The binder covered a face of a CSD (cold-shock domain) protein from Bradyrhizobium where strands displayed exposed aromatic side chains, bordered by arginines and lysines. All complexes were modelled, so structures and binding outcomes alike are predictions, not measurements.

Target sequence: MQTGTVVSYSVEKGWGFIRPDNCDGMDLFVHISDLCDCTGADLVPGTRVSFDRRFNKRRSKYRAAEVRLIN

Starting binder, the first running best: MSEREAIRRAIRILERAEKELDKKLDILLARRRAARAAGKKTKATAEIEREIDELINMIMELMYDIEELEEQLA

This is the structural model for those sequences.
């Protein structure tokens, strides 16, 4: 489990980006389908979240999964 | 067709493809909810989970493809 801050999220598109607290890489893609106990409307910029990282080999990038609001 | 027009058409094609993946994903999410409500734990449930993960990854890939094309228009 890691933590970070929502950078952006588009309710219309159903995805956005999260910046991990450790700042050791790129922002993480988050899709509405990976949200747990929250909705896309909750993901305003600056929102604090917890998540797991999932690796996508084809893009060599991580996405955020099991994303939950903190507090 | 100009290069910019070709890029815009490519973006629209990819956006349409992403929307079709969203439709498939909605169906799979509904099936997963129904299976969980029924207490099922089978190969079919594991297959649904795998398909969902694959669709999310495909949507992620399309998003990056679209961003790269949009950068060419900037």

The binder's second helix, which holds every position from 53 to 68 discussed here, lay across this face. Mutations always refer to the binder.

## Design 1: position 60

Leucine in place of Met60 was predicted to weaken binding. The methionine had rested against the target's Phe29, Asn56 and Lys61. Branched leucine may have fitted that partly polar spot less well, but the variant could not be docked reliably.

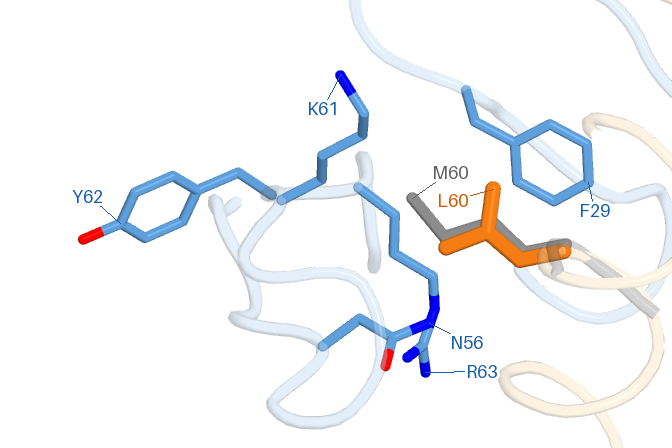
Leucine in place of Met60 near the target's Phe29, Asn56 and Lys61, with the old side chain gray, the new one orange and target residues blue. Here and below, any dashes link polar atoms that lie close in one sampled model; the description keeps to bonds found in a majority of the models.

## Design 2: position 60

With tryptophan in place of Met60, the modelled complex was likely looser than with the running best. Its geometry was again uncertain. A rigid double ring may have been too bulky between the target's Phe29 and Asn56.

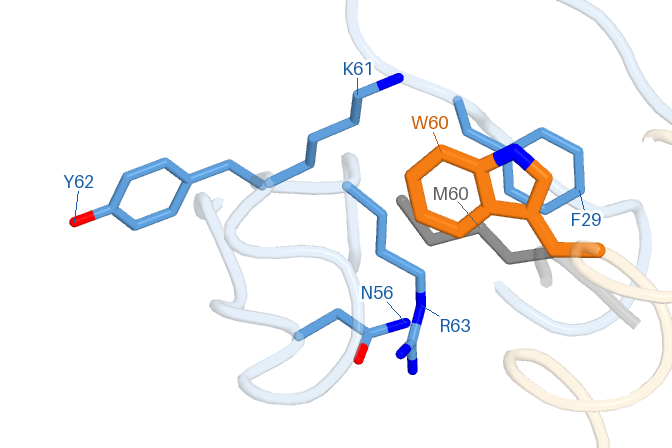
Tryptophan in place of Met60 near the target's Phe29, Asn56 and Lys61.

## Design 3: position 67

Leucine in place of Glu67 was a predicted improvement and was carried forward. The glutamate had only grazed the target's Trp15 and Phe17, and leucine made no lasting contact, although binder Asn57 gained a backbone hydrogen bond with target Asn56. Removing a charge beside aromatic rings may have helped, but the contacts explained little.

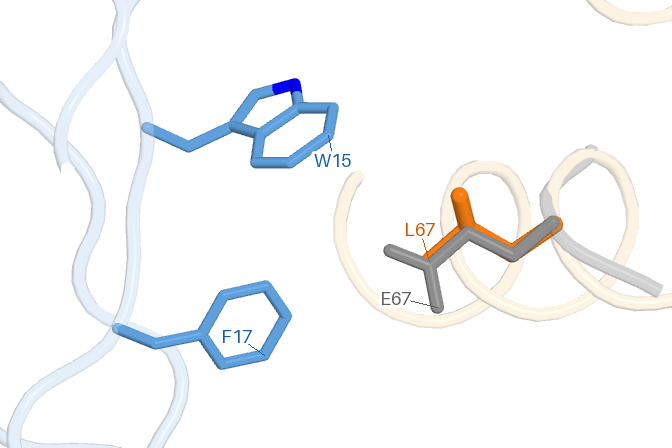
Leucine in place of Glu67 near the target's Trp15 and Phe17.

## Design 4: positions 53 and 64

The variant with phenylalanine in place of Asp53 and lysine in place of Tyr64 showed much poorer predicted binding. The aspartate had formed salt bridges with the target's Arg54 and Arg63, while the tyrosine lay against its Arg59 and Lys61. No dependable pose emerged. Losing an acid and adding a base could both have hurt on this positive surface.

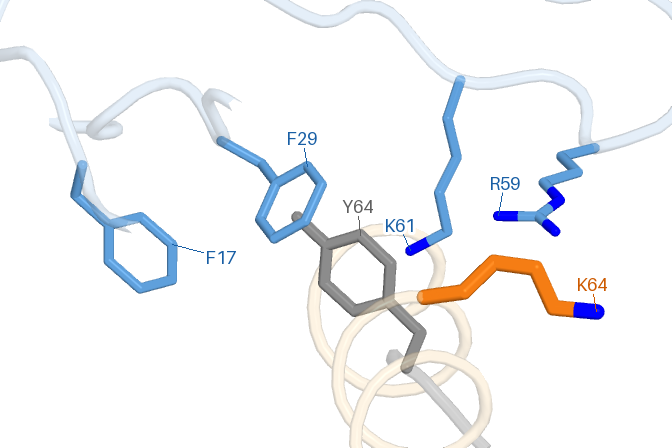
Lysine in place of Tyr64 near the target's Phe17, Arg59 and Lys61.

## Design 5: positions 65 and 68

Isoleucine in place of Asp65, with methionine in place of Glu68, underperformed the running best in the predictions. Both acids had paired with target Arg59, which nonpolar side chains cannot do. That loss was a plausible cause, though the binder's placement was unresolved.

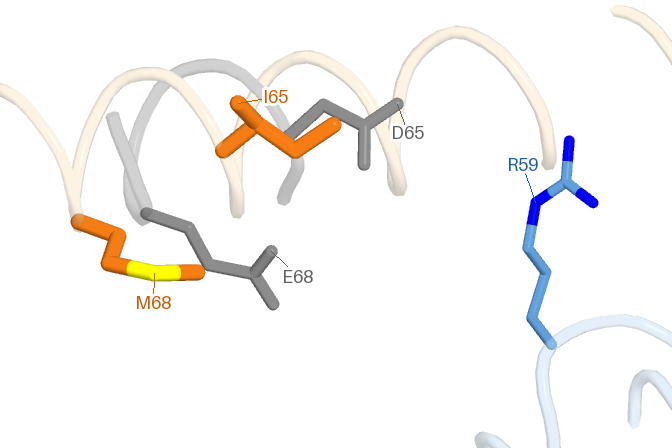
Isoleucine in place of Asp65 and methionine in place of Glu68 near target Arg59.

## Design 6: positions 53 and 61

Tryptophan in place of Asp53, with glutamine in place of Glu61, sharply lowered predicted affinity. The glutamate had hydrogen-bonded to the target's Asn56, touched its Arg58 and Arg59, and formed a salt bridge with Arg58. Glutamine kept the shape without the charge, and tryptophan removed the other acid. With no trustworthy pose, lost charge pairing remained an inference.

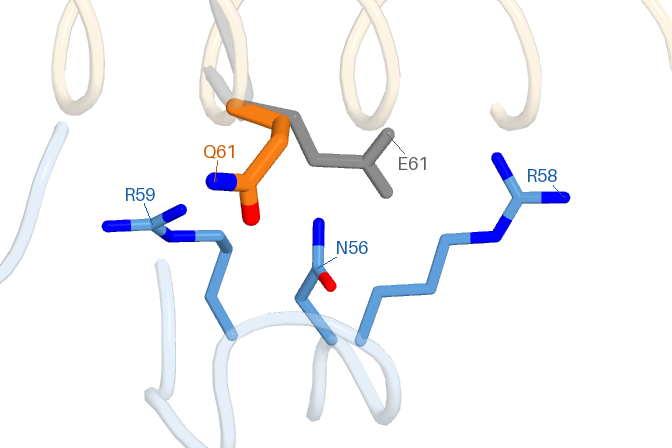
Glutamine in place of Glu61 near the target's Asn56, Arg58 and Arg59, with the variant laid onto the earlier design's pose.

## Design 7: positions 61 and 63

With aspartate in place of Glu61 and arginine in place of Met63, computed binding deteriorated. The methionine had covered the target's Trp15, Phe17 and Phe29. Arginine there added positive charge, while the shorter acid may have fallen short of target Arg58. The model was too uncertain to show either effect.

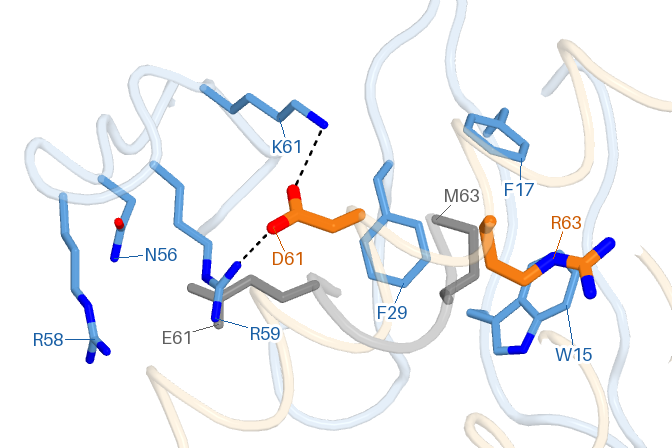
Aspartate in place of Glu61 and arginine in place of Met63 near the target's Trp15, Phe17, Phe29 and Arg58.

## Design 8: positions 18 and 65

Valine in place of Glu18 and lysine in place of Asp65 gave a complex expected to be looser than the running best's. The glutamate, on the first helix, had hydrogen-bonded to target Trp15, and the aspartate had paired with target Arg59. Neither replacement held a contact, and new interactions elsewhere apparently did not compensate.

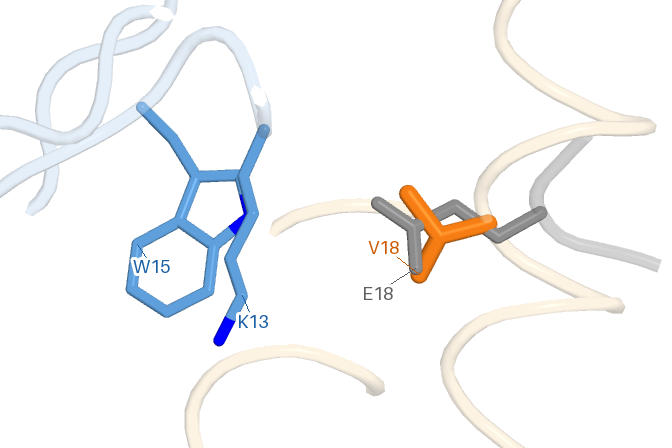
Valine in place of Glu18 near the target's Lys13 and Trp15.

## Design 9: positions 63 and 64

Alanine in place of Met63, with histidine in place of Tyr64, was a predicted step forward and became the running best. Alanine still touched the target's Trp15 and Phe29 but gave up Phe17. Histidine met Phe17, whereas tyrosine had lain against the target's Arg59 and Lys61. The smaller residue may have made room for its neighbour's ring, but neither mutation was tested alone, and salt bridges elsewhere also shifted.

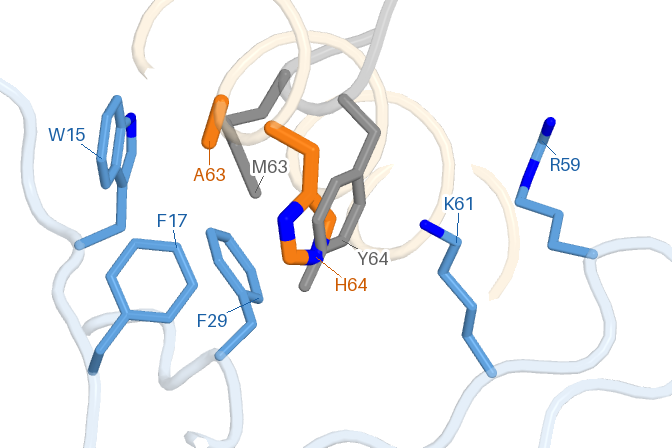
Alanine in place of Met63 and histidine in place of Tyr64 near the target's Trp15, Phe17 and Phe29.

## Design 10: positions 25 and 60

The variant with phenylalanine in place of Leu25 and aspartate in place of Met60 showed better predicted binding, and both were kept. On the first helix, phenylalanine settled against the target's His31 and Ser33, which leucine had only brushed. Aspartate retained methionine's contact with target Phe29, lost that with Lys61, and added a hydrogen bond to Asn56 and a salt bridge to Arg59. An acid seemed suited to this polar border, though the credit could not be divided.

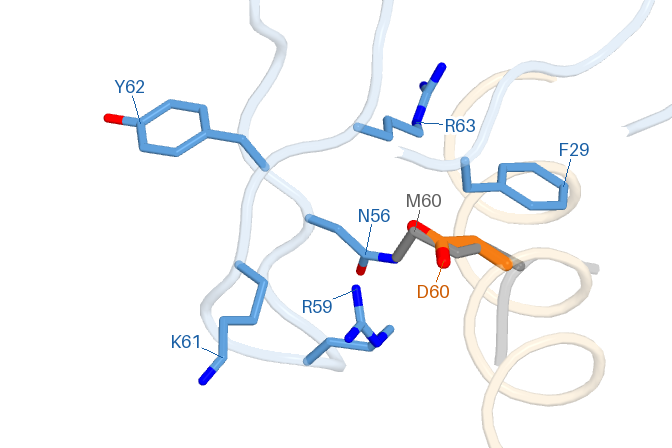
Aspartate in place of Met60 near the target's Phe29, Asn56 and Arg59.

## Design 11: position 61

Lysine in place of Glu61 fell far behind the running best in modelled binding. It still touched target Arg59, but the salt bridge to Arg58 vanished, as did contacts with that arginine from binder Asn57 and Met58. The reversed charge probably repelled the target's loop.

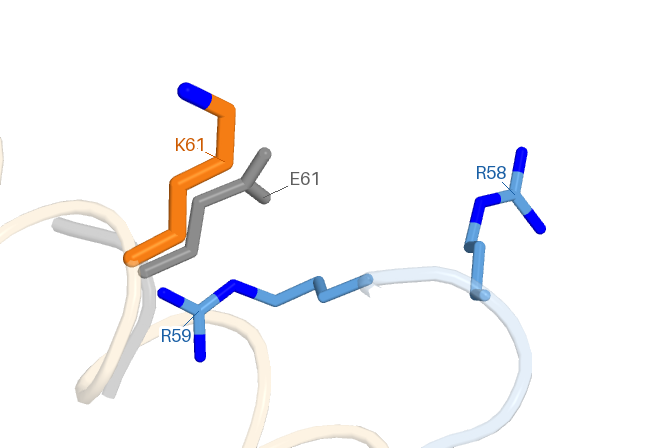
Lysine in place of Glu61 near the target's Arg58 and Arg59.

## Design 12: positions 53 and 61

Histidine in place of Asp53, with lysine in place of Glu61, greatly reduced expected affinity. The mutations removed the acids pairing with the target's Arg54, Arg63 and Arg58, and no clear pose resulted. The lysine alone had been very costly, so histidine's share was unknown.

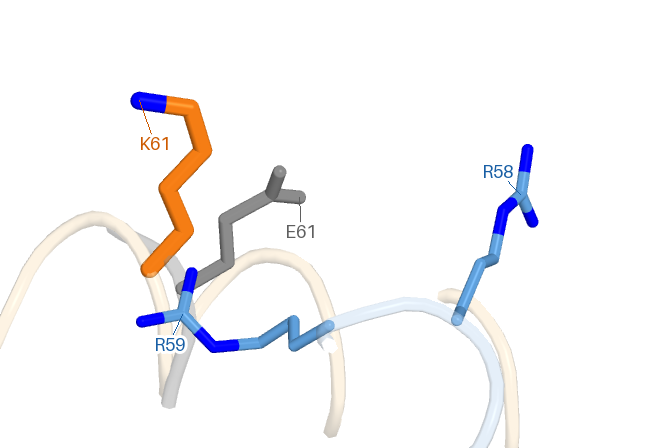
Lysine in place of Glu61 near the target's Arg58 and Arg59.

## Design 13: position 60

With glutamate in place of Asp60, predicted binding declined. Glutamate kept aspartate's interactions with the target's Phe29, Asn56 and Arg59, even resting against the arginine, but binder Ile59 lost touch with Phe29. The extra carbon may have nudged the helix away, suggesting that length mattered alongside charge.

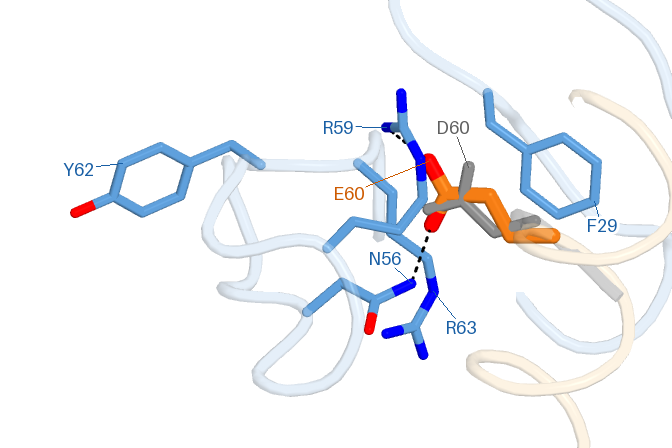
Glutamate in place of Asp60 near the target's Phe29, Asn56 and Arg59.

## Design 14: position 67

With isoleucine in place of Leu67, the computed complex was likely no different from the running best's, and leucine stayed. Leucine had by now come to lie on target Phe17, and its isomer did the same, so branching appeared unimportant.

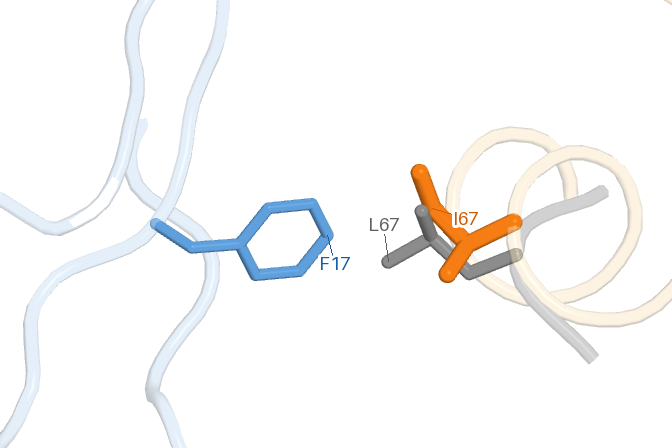
Isoleucine in place of Leu67 near target Phe17.

## Design 15: positions 56 and 67

Phenylalanine in place of Ile56, with lysine in place of Leu67, was a predicted step backward. The ring kept isoleucine's contacts with the target's His31 and Arg63 and also reached Ser33 and Asp34. Lysine stayed on target Phe17 and paired with Asp27. Despite these additions, binder Asp53 lost its salt bridge to target Arg54, perhaps through crowding by the ring.

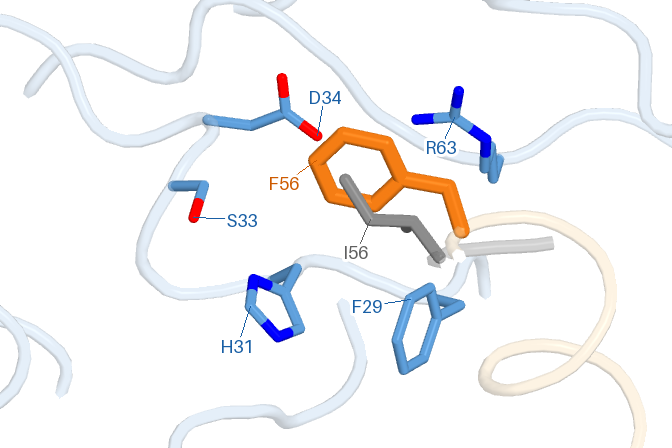
Phenylalanine in place of Ile56 near the target's His31, Ser33, Asp34 and Arg63.

## Design 16: positions 64 and 67

The variant with aspartate in place of His64 and isoleucine in place of Leu67 showed far poorer modelled binding. The isoleucine alone had been neutral, which implicated the aspartate. Histidine had touched target Phe17 and hydrogen-bonded to Arg59. Aspartate paired with the target's Arg59 and Lys61 but left Phe17, and binder contacts with target Asn56 and Arg58 were lost. Here a ring seemed worth more than added salt bridges.

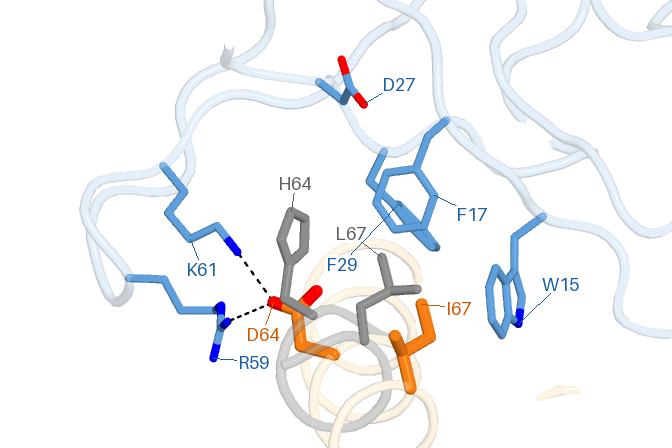
Aspartate in place of His64 and isoleucine in place of Leu67 near the target's Phe17, Arg59 and Lys61.

## Design 17: position 56

Valine in place of Ile56 outperformed the running best in the predictions and was adopted. Both residues touched the target's His31 and Arg63, so the contacts did not explain the gain. The smaller side chain may simply have fitted more comfortably.

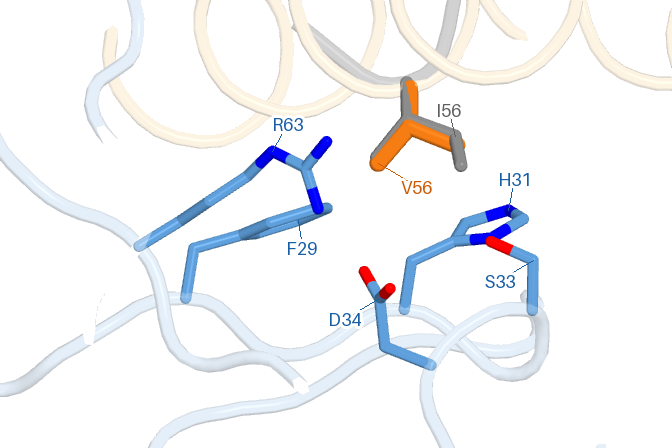
Valine in place of Ile56 near the target's His31 and Arg63.

## Design 18: position 59

Valine in place of Ile59 raised predicted affinity and was retained. It kept isoleucine's contacts with the target's Phe29 and His31. Binder Leu29 and Arg32 gained contacts with target Ser33, and binder Asp53 added a backbone hydrogen bond with target Arg63, while binder Phe25 left the target's Ile32 and Ser33. Trimming one carbon may have let the helices settle differently.

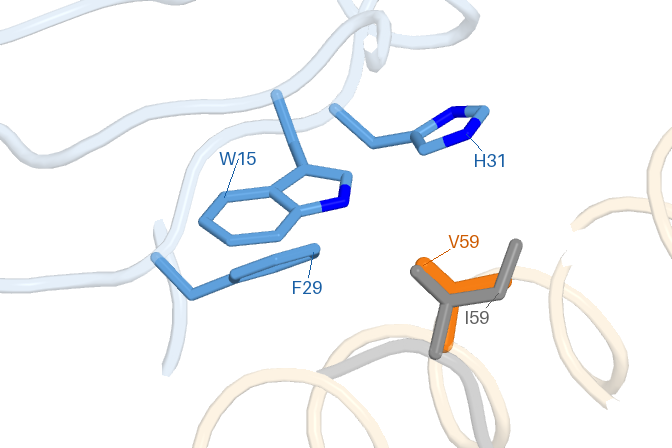
Valine in place of Ile59 near the target's Phe29 and His31.

## What the predictions favor

Design 18 was the overall best, with a confidently modelled interface and far better predicted binding than the start. It carried Phe25, Val56, Val59, Asp60, Ala63, His64 and Leu67.

Final binder: MSEREAIRRAIRILERAEKELDKKFDILLARRRAARAAGKKTKATAEIEREIDELVNMVDELAHDILELEEQLA

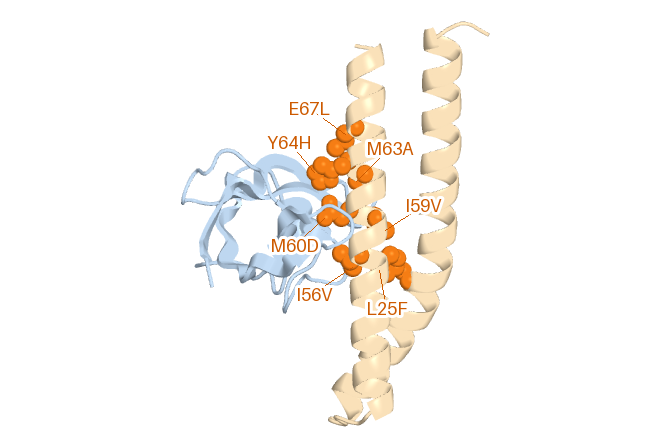
The final complex, with the target pale blue, the binder pale orange and side chains that differ from the start as orange spheres.

Over the target's Trp15, Phe29 and His31, the predictions favored small nonpolar binder residues: valine at 56 and 59 and, tested only in a pair, alanine at 63. Target Phe17 was best served by histidine at 64 and leucine or isoleucine at 67. From the first helix, binder Glu18 hydrogen-bonded to target Trp15, and binder Phe25 covered target His31.

Along the basic border, the predictions favored well-placed acids: binder Asp53 for the target's Arg54 and Arg63, Asp60 for its Asn56 and Arg59, and Glu61 for its Arg58, with binder Asn57 hydrogen-bonding among them. Evidence for keeping the acids at 53, 65 and 68 came only from paired mutations. The predictions argued against positive charge at 61, aspartate at 64, leucine, tryptophan or a longer acid at 60 and, less certainly, bulk at 56.